# Mutating a nanobody against an Hpt domain

The surface this nanobody covers is built from helices, with leucine and phenylalanine side chains lying among acidic and other polar groups. It belongs to an Hpt domain-containing protein from Roseobacteraceae, and the sequence shown may be just one domain of that protein.

Target sequence: MIDWNRVKILRTELGAENFADVVGLFLDEMETELPKLPHADTQSELVDLLHFLKGGALNLGFAEFSELCRDGETKATGHGPQDVNIRQIVASYHQSRACFVDGLDKIDTD

Starting nanobody: QVQLQESGGGLVQAGGSLRLSCAASGRTSILFDMGWFRQAPGKEREFVAAIKTFVDKTYDADSVKGRFAISRDNAKNTVYLQMNSLKPEDTAVYYCAAFIYYEPYLTAENADYWGQGTQVTVSS

The predicted pose of the binder on its target:
Amino acid sequence: MIDWNRVKILRTELGAENFADVVGLFLDEMETELPKLPHADTQSELVDLLHFLKGGALNLGFAEFSELCRDGETKATGHGPQDVNIRQIVASYHQSRACFVDGLDKIDTD
Amino acid sequence: QVQLQESGGGLVQAGGSLRLSCAASGRTSILFDMGWFRQAPGKEREFVAAIKTFVDKTYDADSVKGRFAISRDNAKNTVYLQMNSLKPEDTAVYYCAAFIYYEPYLTAENADYWGQGTQVTVSS
């Protein structure tokens, strides 16, 4: 669900102080955009939302959620928005966030 | 959405200097890297230089090392490319690119947003 090696790499690249700021920023941005998924009216809007969520979540190691966003982006582009399982994507985000927050303290023990 | 607008291109004699600007607007807070690619006629886009948004770390291609310098003004959401000691082989359209996802090696395929490009022509 969470790629903890990616999370550790990001923390090393940013430093502990910047890492905390970036985590907060990315969670806030994704949580602003995630509720828009069920209400996306056009293929272009859905594709843009999924692309944003995929990229933002990958930085935080949300590997499963990001793959669902990538698959949804591909389906929306190729087959149309009706083939995208929005409920699964939204559920995966909340599960990933809970796992991430729970495990975050462990990477601070280096 | 993110919009990127390049400026500063033009015609310059070999050995001269130019400074390119890329102004970012929209949802810029989530951009991990910003940088420059260039494309000469008949060639693929090639990486030139990039800067990491959240720390002061820069990357440049070997072909421009020591001649080009990338910098960022965070208050203006603007990235600059200072180009010195220009050569005719630097002639290309220079594109600003922005990246949501961090990669050690930036490729054109990984860019999330592109500007429209600015022409740089270096005469011999």

All structures and binding outcomes here are computed, and none has been checked by experiment. Residues are numbered sequentially along each chain, not by an antibody scheme.

In the starting model, the binder's CDR1 loop reaches target Glu29, Glu33 and Phe52, CDR2 meets target Glu13 and a hydrophobic patch around Phe26, and CDR3 lies along target His51 to Asn59. Each trial mutates the best design so far, called the reference, and is compared with it.

## Trial 1: Phe32→Met

Phe32→Met in CDR1 leaves predicted binding about the same. The phenylalanine rests against target Leu10, Leu14 and Asn59, whereas methionine finds no lasting partner. Meanwhile, binder Ile30 gains a backbone hydrogen bond to target Glu29, and binder Phe54 meets target Asn18, which may offset the loss. The reference keeps Phe32.

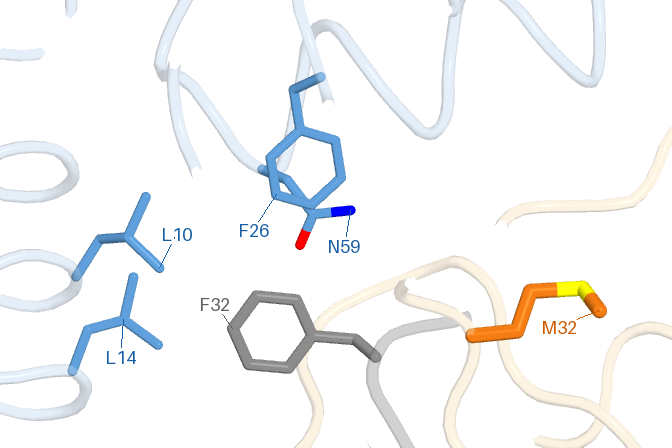
Phe32→Met beside target Leu10, Leu14, Phe26 and Asn59, with the old side chain gray, the new one orange and target residues blue. Only one of the repeated predictions is pictured each time, with dashes for its possible hydrogen bonds; only those that persist from model to model count as bonds in the text.

## Trial 2: Ser29→Asn

Ser29→Asn, also in CDR1, is roughly level with the reference by the score. Serine's hydrogen bond to target Glu29 gives way to contact between the longer asparagine and target Leu25. The exchange appears to be an even one, and Ser29 stays.

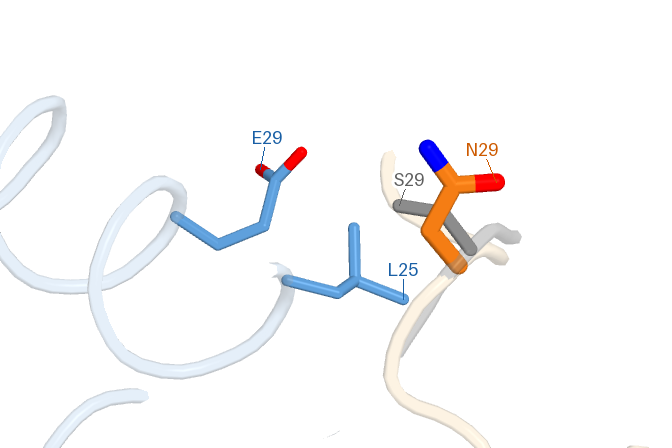
Ser29→Asn with target Leu25 and Glu29.

## Trial 3: Asp112→Gly

Asp112→Gly in CDR3 is predicted to impair binding. Aspartate forms a hydrogen bond with target His51, and glycine has no side chain to replace it. The variant cannot be placed reliably on the target, so blaming the lost bond or a floppier loop is an inference. Asp112 is retained.

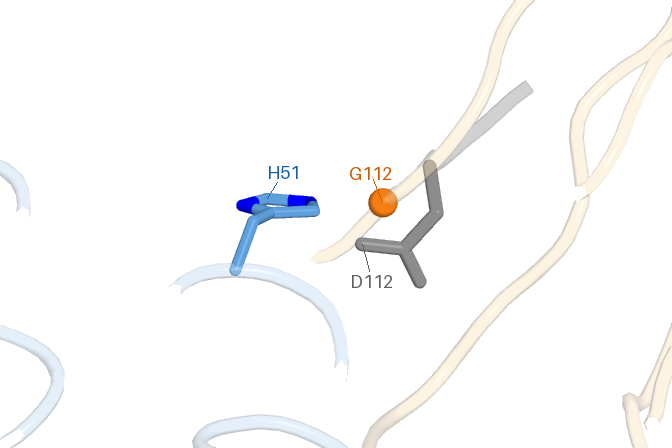
Asp112→Gly next to target His51.

## Trial 4: Ile30→Leu and Ile100→Leu

With Ile30→Leu in CDR1 and Ile100→Leu in CDR3, the design outperforms the reference in silico. Leu30 keeps the contacts with target Glu29 and Phe52 and adds Leu25 and Phe26. Leu100 preserves the contact with target Gly55 and the backbone hydrogen bond to Asn59, while also reaching His51 and Phe52.

Leucine branches one carbon farther from the backbone than isoleucine, which may bring its bulk closer to these target rings. Neither mutation can be credited alone, and both enter the reference.

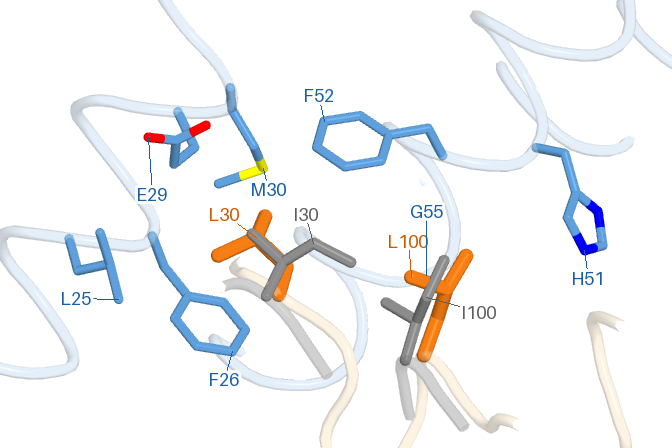
Ile30→Leu and Ile100→Leu among target Leu25, Phe26, Glu29, His51, Phe52 and Gly55.

## Trial 5: Lys52→Arg

Lys52→Arg in CDR2 is predicted to improve binding. In the reference, lysine only grazes target Glu13, but arginine lies against it and forms a salt bridge. Its longer reach and broad charged tip probably suit this carboxylate. Elsewhere, binder Tyr59 gains a hydrogen bond to the same glutamate, and binder Arg27 a salt bridge to target Glu45. Arg52 is carried forward.

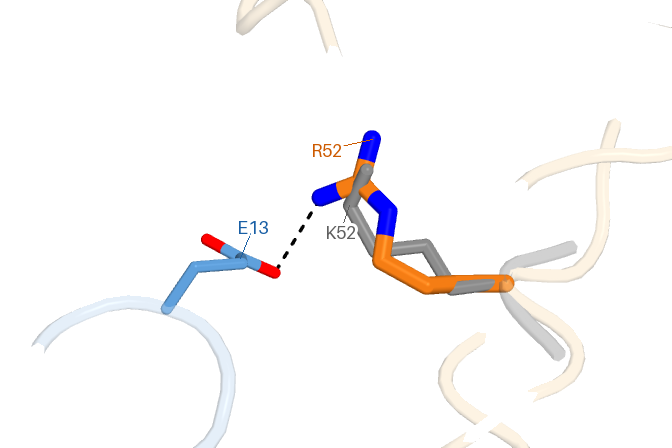
Lys52→Arg beside target Glu13.

## Trial 6: Leu30→Ser and Tyr101→Gly

Combining Leu30→Ser in CDR1 with Tyr101→Gly in CDR3 gives a design predicted to bind far worse. Of leucine's target partners, serine keeps only Phe26. Tyrosine covers target Arg6, Leu58 and Asn59, while glycine merely brushes Gly55 and Asn59. Removing so much side chain from two loops likely leaves the interface poorly filled. Neither mutation is kept.

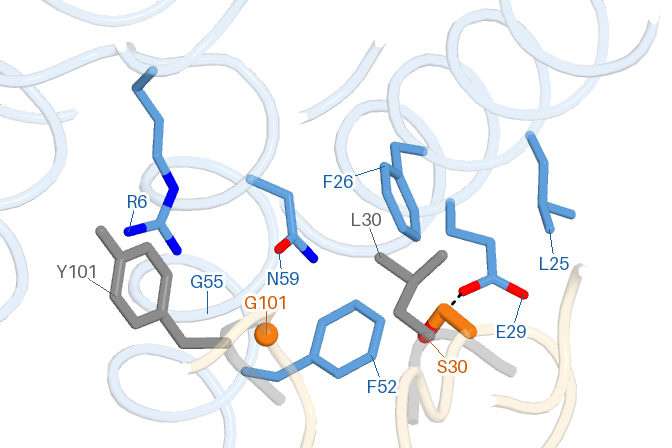
Leu30→Ser and Tyr101→Gly with target Arg6, Leu25, Phe26, Glu29, Phe52, Gly55 and Asn59.

## Trial 7: Leu30→Ser

On its own, Leu30→Ser underperforms in silico. The small polar side chain again holds target Phe26 but gives up Leu25, Glu29 and Phe52, and binder Arg27 loses target Glu45 and Leu49. The setback is smaller than with the pair, suggesting that Gly101 adds a cost of its own there. The reference keeps Leu30.

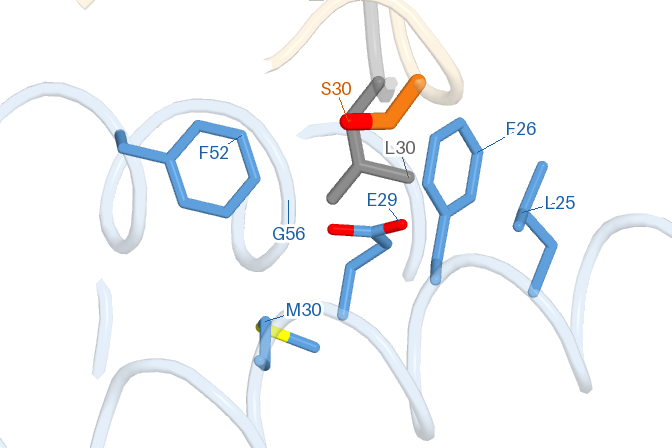
Leu30→Ser amid target Leu25, Phe26, Glu29 and Phe52.

## Trial 8: Tyr101→Val

Tyr101→Val is superior by the score. Valine gives up tyrosine's contacts with target Arg6 and Asn59, keeps Leu58 and adds Gly55. A glycine leaves a hollow on a helix surface, and a compact, branched side chain may settle there more easily than a large ring. Val101 joins the reference.

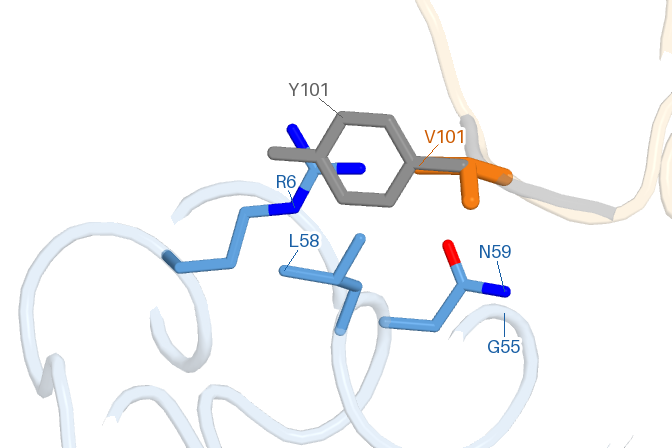
Tyr101→Val with target Arg6, Gly55, Leu58 and Asn59.

## Trial 9: Asp112→His

Asp112→His is predicted to impair binding severely. The reference's aspartate both touches target His51 and hydrogen-bonds to it, while the variant has no dependable modeled arrangement. Histidine is bulkier and lacks the negative charge. Together with the glycine result, this suggests that a small carboxylate suits the site, and Asp112 stays.

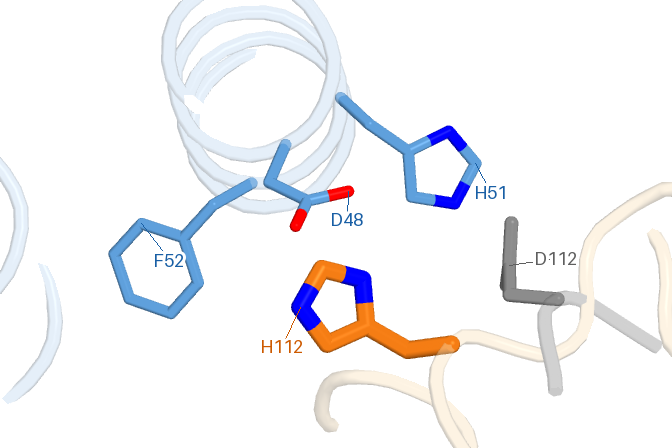
Asp112→His near target Asp48, His51 and Phe52.

## Trial 10: Leu30→Thr and Tyr102→Leu

The design carrying Leu30→Thr in CDR1 and Tyr102→Leu in CDR3 is predicted to bind better. Threonine loses target Phe52 but, unlike serine, holds Leu25 and Glu29 as well as Phe26, perhaps thanks to its extra methyl group.

Leu102 gives up tyrosine's hydrogen bond to target Glu13 and extends its packing from Ile9 and Glu13 to include Arg6 and Leu10. Its backbone hydrogen bonds to target Arg6 and Asn59 survive. Binder Phe32 and Phe54 also gain contact with target Leu14, while binder Arg27 loses both a repulsive neighbor, target Lys36, and its salt bridge to Glu45. Broader hydrophobic contact may explain the gain, though the mutations' shares cannot be separated. Both are adopted.

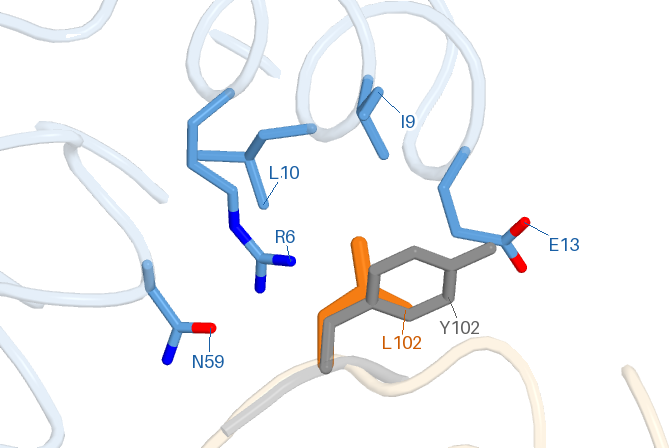
Tyr102→Leu with target Arg6, Ile9, Leu10, Glu13 and Asn59.

## Trial 11: Tyr113→Gly

Tyr113→Gly, at the end of CDR3, is far inferior by the score. The tyrosine makes only glancing contact with target Asp48 and His51, so the contacts do not explain the drop, and the variant's placement is uncertain. The ring may support the loop's own shape, which glycine could loosen. Tyr113 remains.

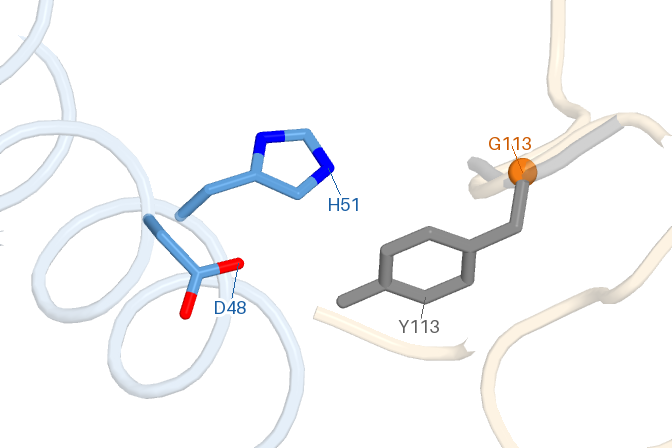
Tyr113→Gly near target Asp48 and His51, with the variant laid onto the earlier design's pose.

## Trial 12: Val55→Thr

Val55→Thr in CDR2 makes no clear difference to predicted binding. Both side chains sit against target Leu14. They are nearly the same shape, and this contact seems to tolerate a hydroxyl in place of a methyl group. The reference keeps Val55.

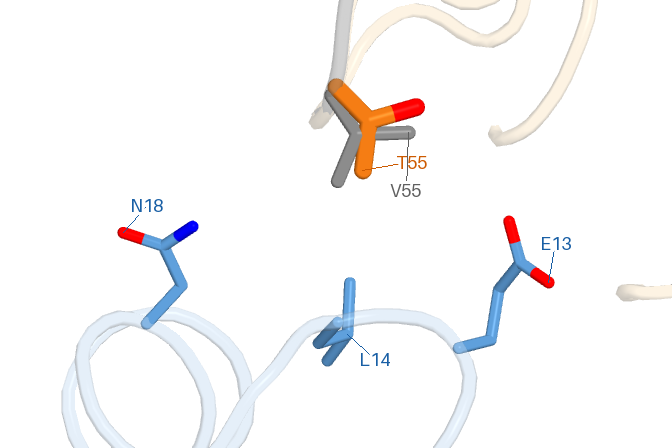
Val55→Thr beside target Glu13, Leu14 and Asn18.

## Trial 13: Leu100→Tyr and Leu102→Phe

Together, Leu100→Tyr and Leu102→Phe underperform by a wide margin in silico. In the reference, Leu100 rests on target Phe52, Leu102 lies along the target helix from Arg6 to Glu13, and both backbones bond to target Asn59. The variant yields no trustworthy complex to compare.

Two rigid rings may crowd the loop and disturb those bonds. Either mutation could be responsible, although position 102 accommodates tyrosine in earlier designs. Both leucines stay.

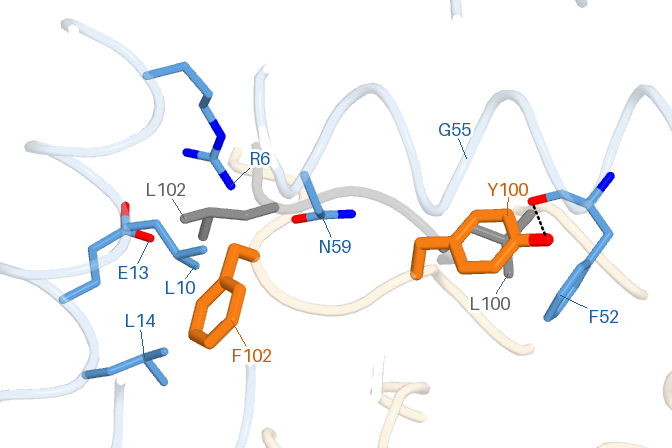
Leu100→Tyr and Leu102→Phe with target Arg6, Leu10, Glu13, Phe52 and Asn59.

## Trial 14: Ser29→Leu

After Ser29→Leu, the nanobody is predicted to bind much worse. Leucine cannot make serine's hydrogen bond to target Glu29 and finds no stable contact instead. Binder Gln1 and Arg27 lose their bonds to target Asp48, and binder Thr30 loses target Leu25, while binder Leu31 and Leu102 move onto target Phe26.

Asparagine also lacks that hydrogen bond yet is tolerated in an earlier design, so the trouble may be a wider shift caused by a nonpolar side chain here. Ser29 is retained.

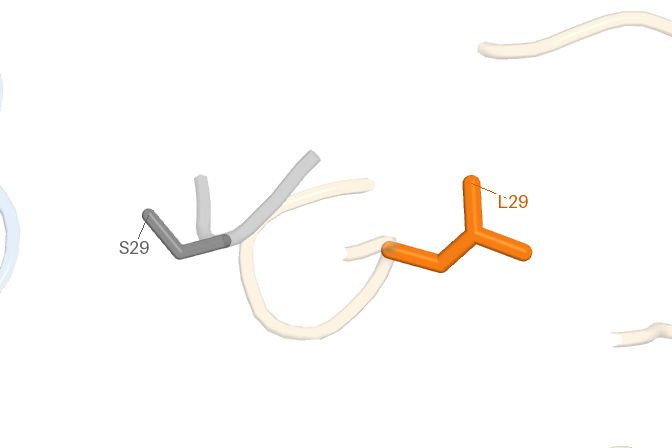
Ser29→Leu, with the old binder laid onto the new pose.

## Trial 15: Val101→Leu

Val101→Leu is predicted to impair binding sharply. Leucine keeps target Leu58 but trades Gly55 for Asn59, and binder Thr30 loses target Leu25. Size alone is an unlikely explanation, since the larger tyrosine serves in earlier references. Valine's branching next to the backbone may fit especially well over target Gly55, and Val101 stays.

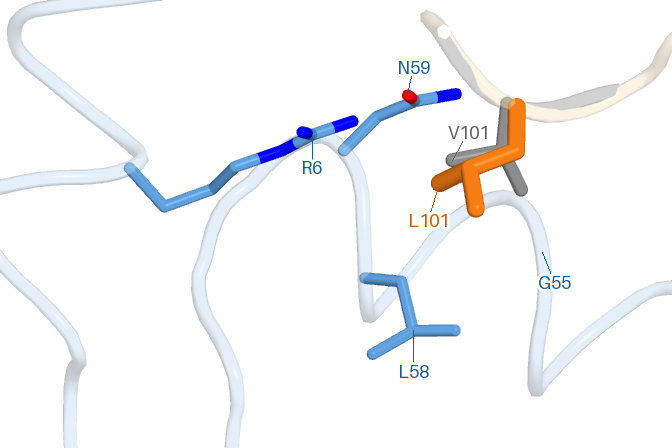
Val101→Leu with target Arg6, Gly55, Leu58 and Asn59.

## Trial 16: Phe54→Leu

Phe54→Leu in CDR2 is inferior by the score. Phenylalanine spans target Leu14, Val22, Leu25 and Phe26, whereas leucine reaches only Phe26. Both are hydrophobic, so the breadth of the ring is probably what matters on this wide patch. Phe54 is kept.

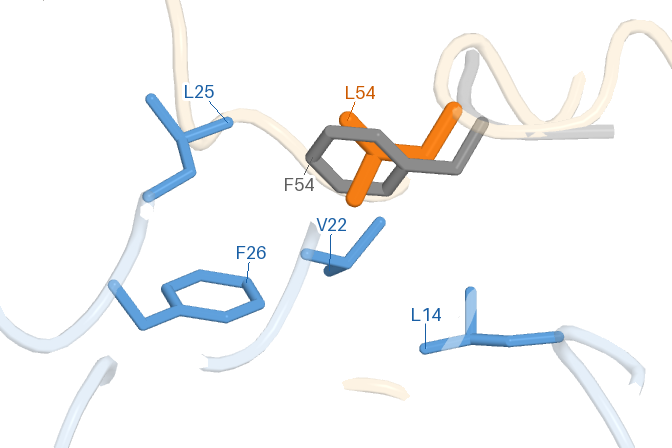
Phe54→Leu against target Leu14, Val22, Leu25 and Phe26.

## The resulting design

The best design is the reference from trial 10, which differs from the start by Ile30→Thr, Lys52→Arg, Ile100→Leu, Tyr101→Val and Tyr102→Leu. It is predicted to bind far better than the starting nanobody, and its interface is modeled with confidence.

Final sequence: QVQLQESGGGLVQAGGSLRLSCAASGRTSTLFDMGWFRQAPGKEREFVAAIRTFVDKTYDADSVKGRFAISRDNAKNTVYLQMNSLKPEDTAVYYCAAFLVLEPYLTAENADYWGQGTQVTVSS

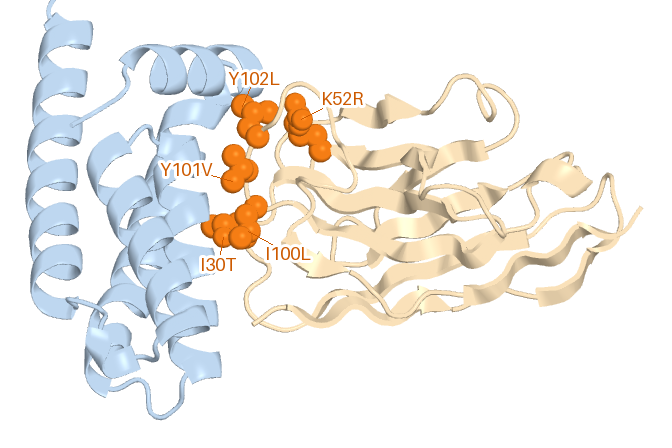
The whole final complex, with the target pale blue, the binder pale orange and side chains that differ from the start as orange spheres.

## What this target wants from a binder

The predictions favor an aliphatic CDR3 stretch of Leu100, Val101 and Leu102. These cover, in turn, target Phe52, the Gly55 and Leu58 site, and the helix around Leu10, while the loop's backbone bonds to target Arg6 and Asn59. Only valine's benefit is isolated, as each leucine arrives with another mutation.

Around that core, the models prefer a broad ring at binder position 54 and enough side chain at position 30, such as threonine or leucine, to span target Leu25, Phe26 and Glu29. The favored polar pairings are binder Arg52 with target Glu13, binder Asp112 with target His51, and a small polar residue at binder position 29 near target Glu29. Methionine at binder position 32 and threonine at 55 are tolerated.

The predictions argue against glycine at binder positions 101, 112 or 113, histidine at 112, serine at 30, leucine at 29, 54 or 101, and aromatic rings at 100 and 102 together. On this surface they favor matching each side chain's shape to its site over simply adding hydrophobic bulk.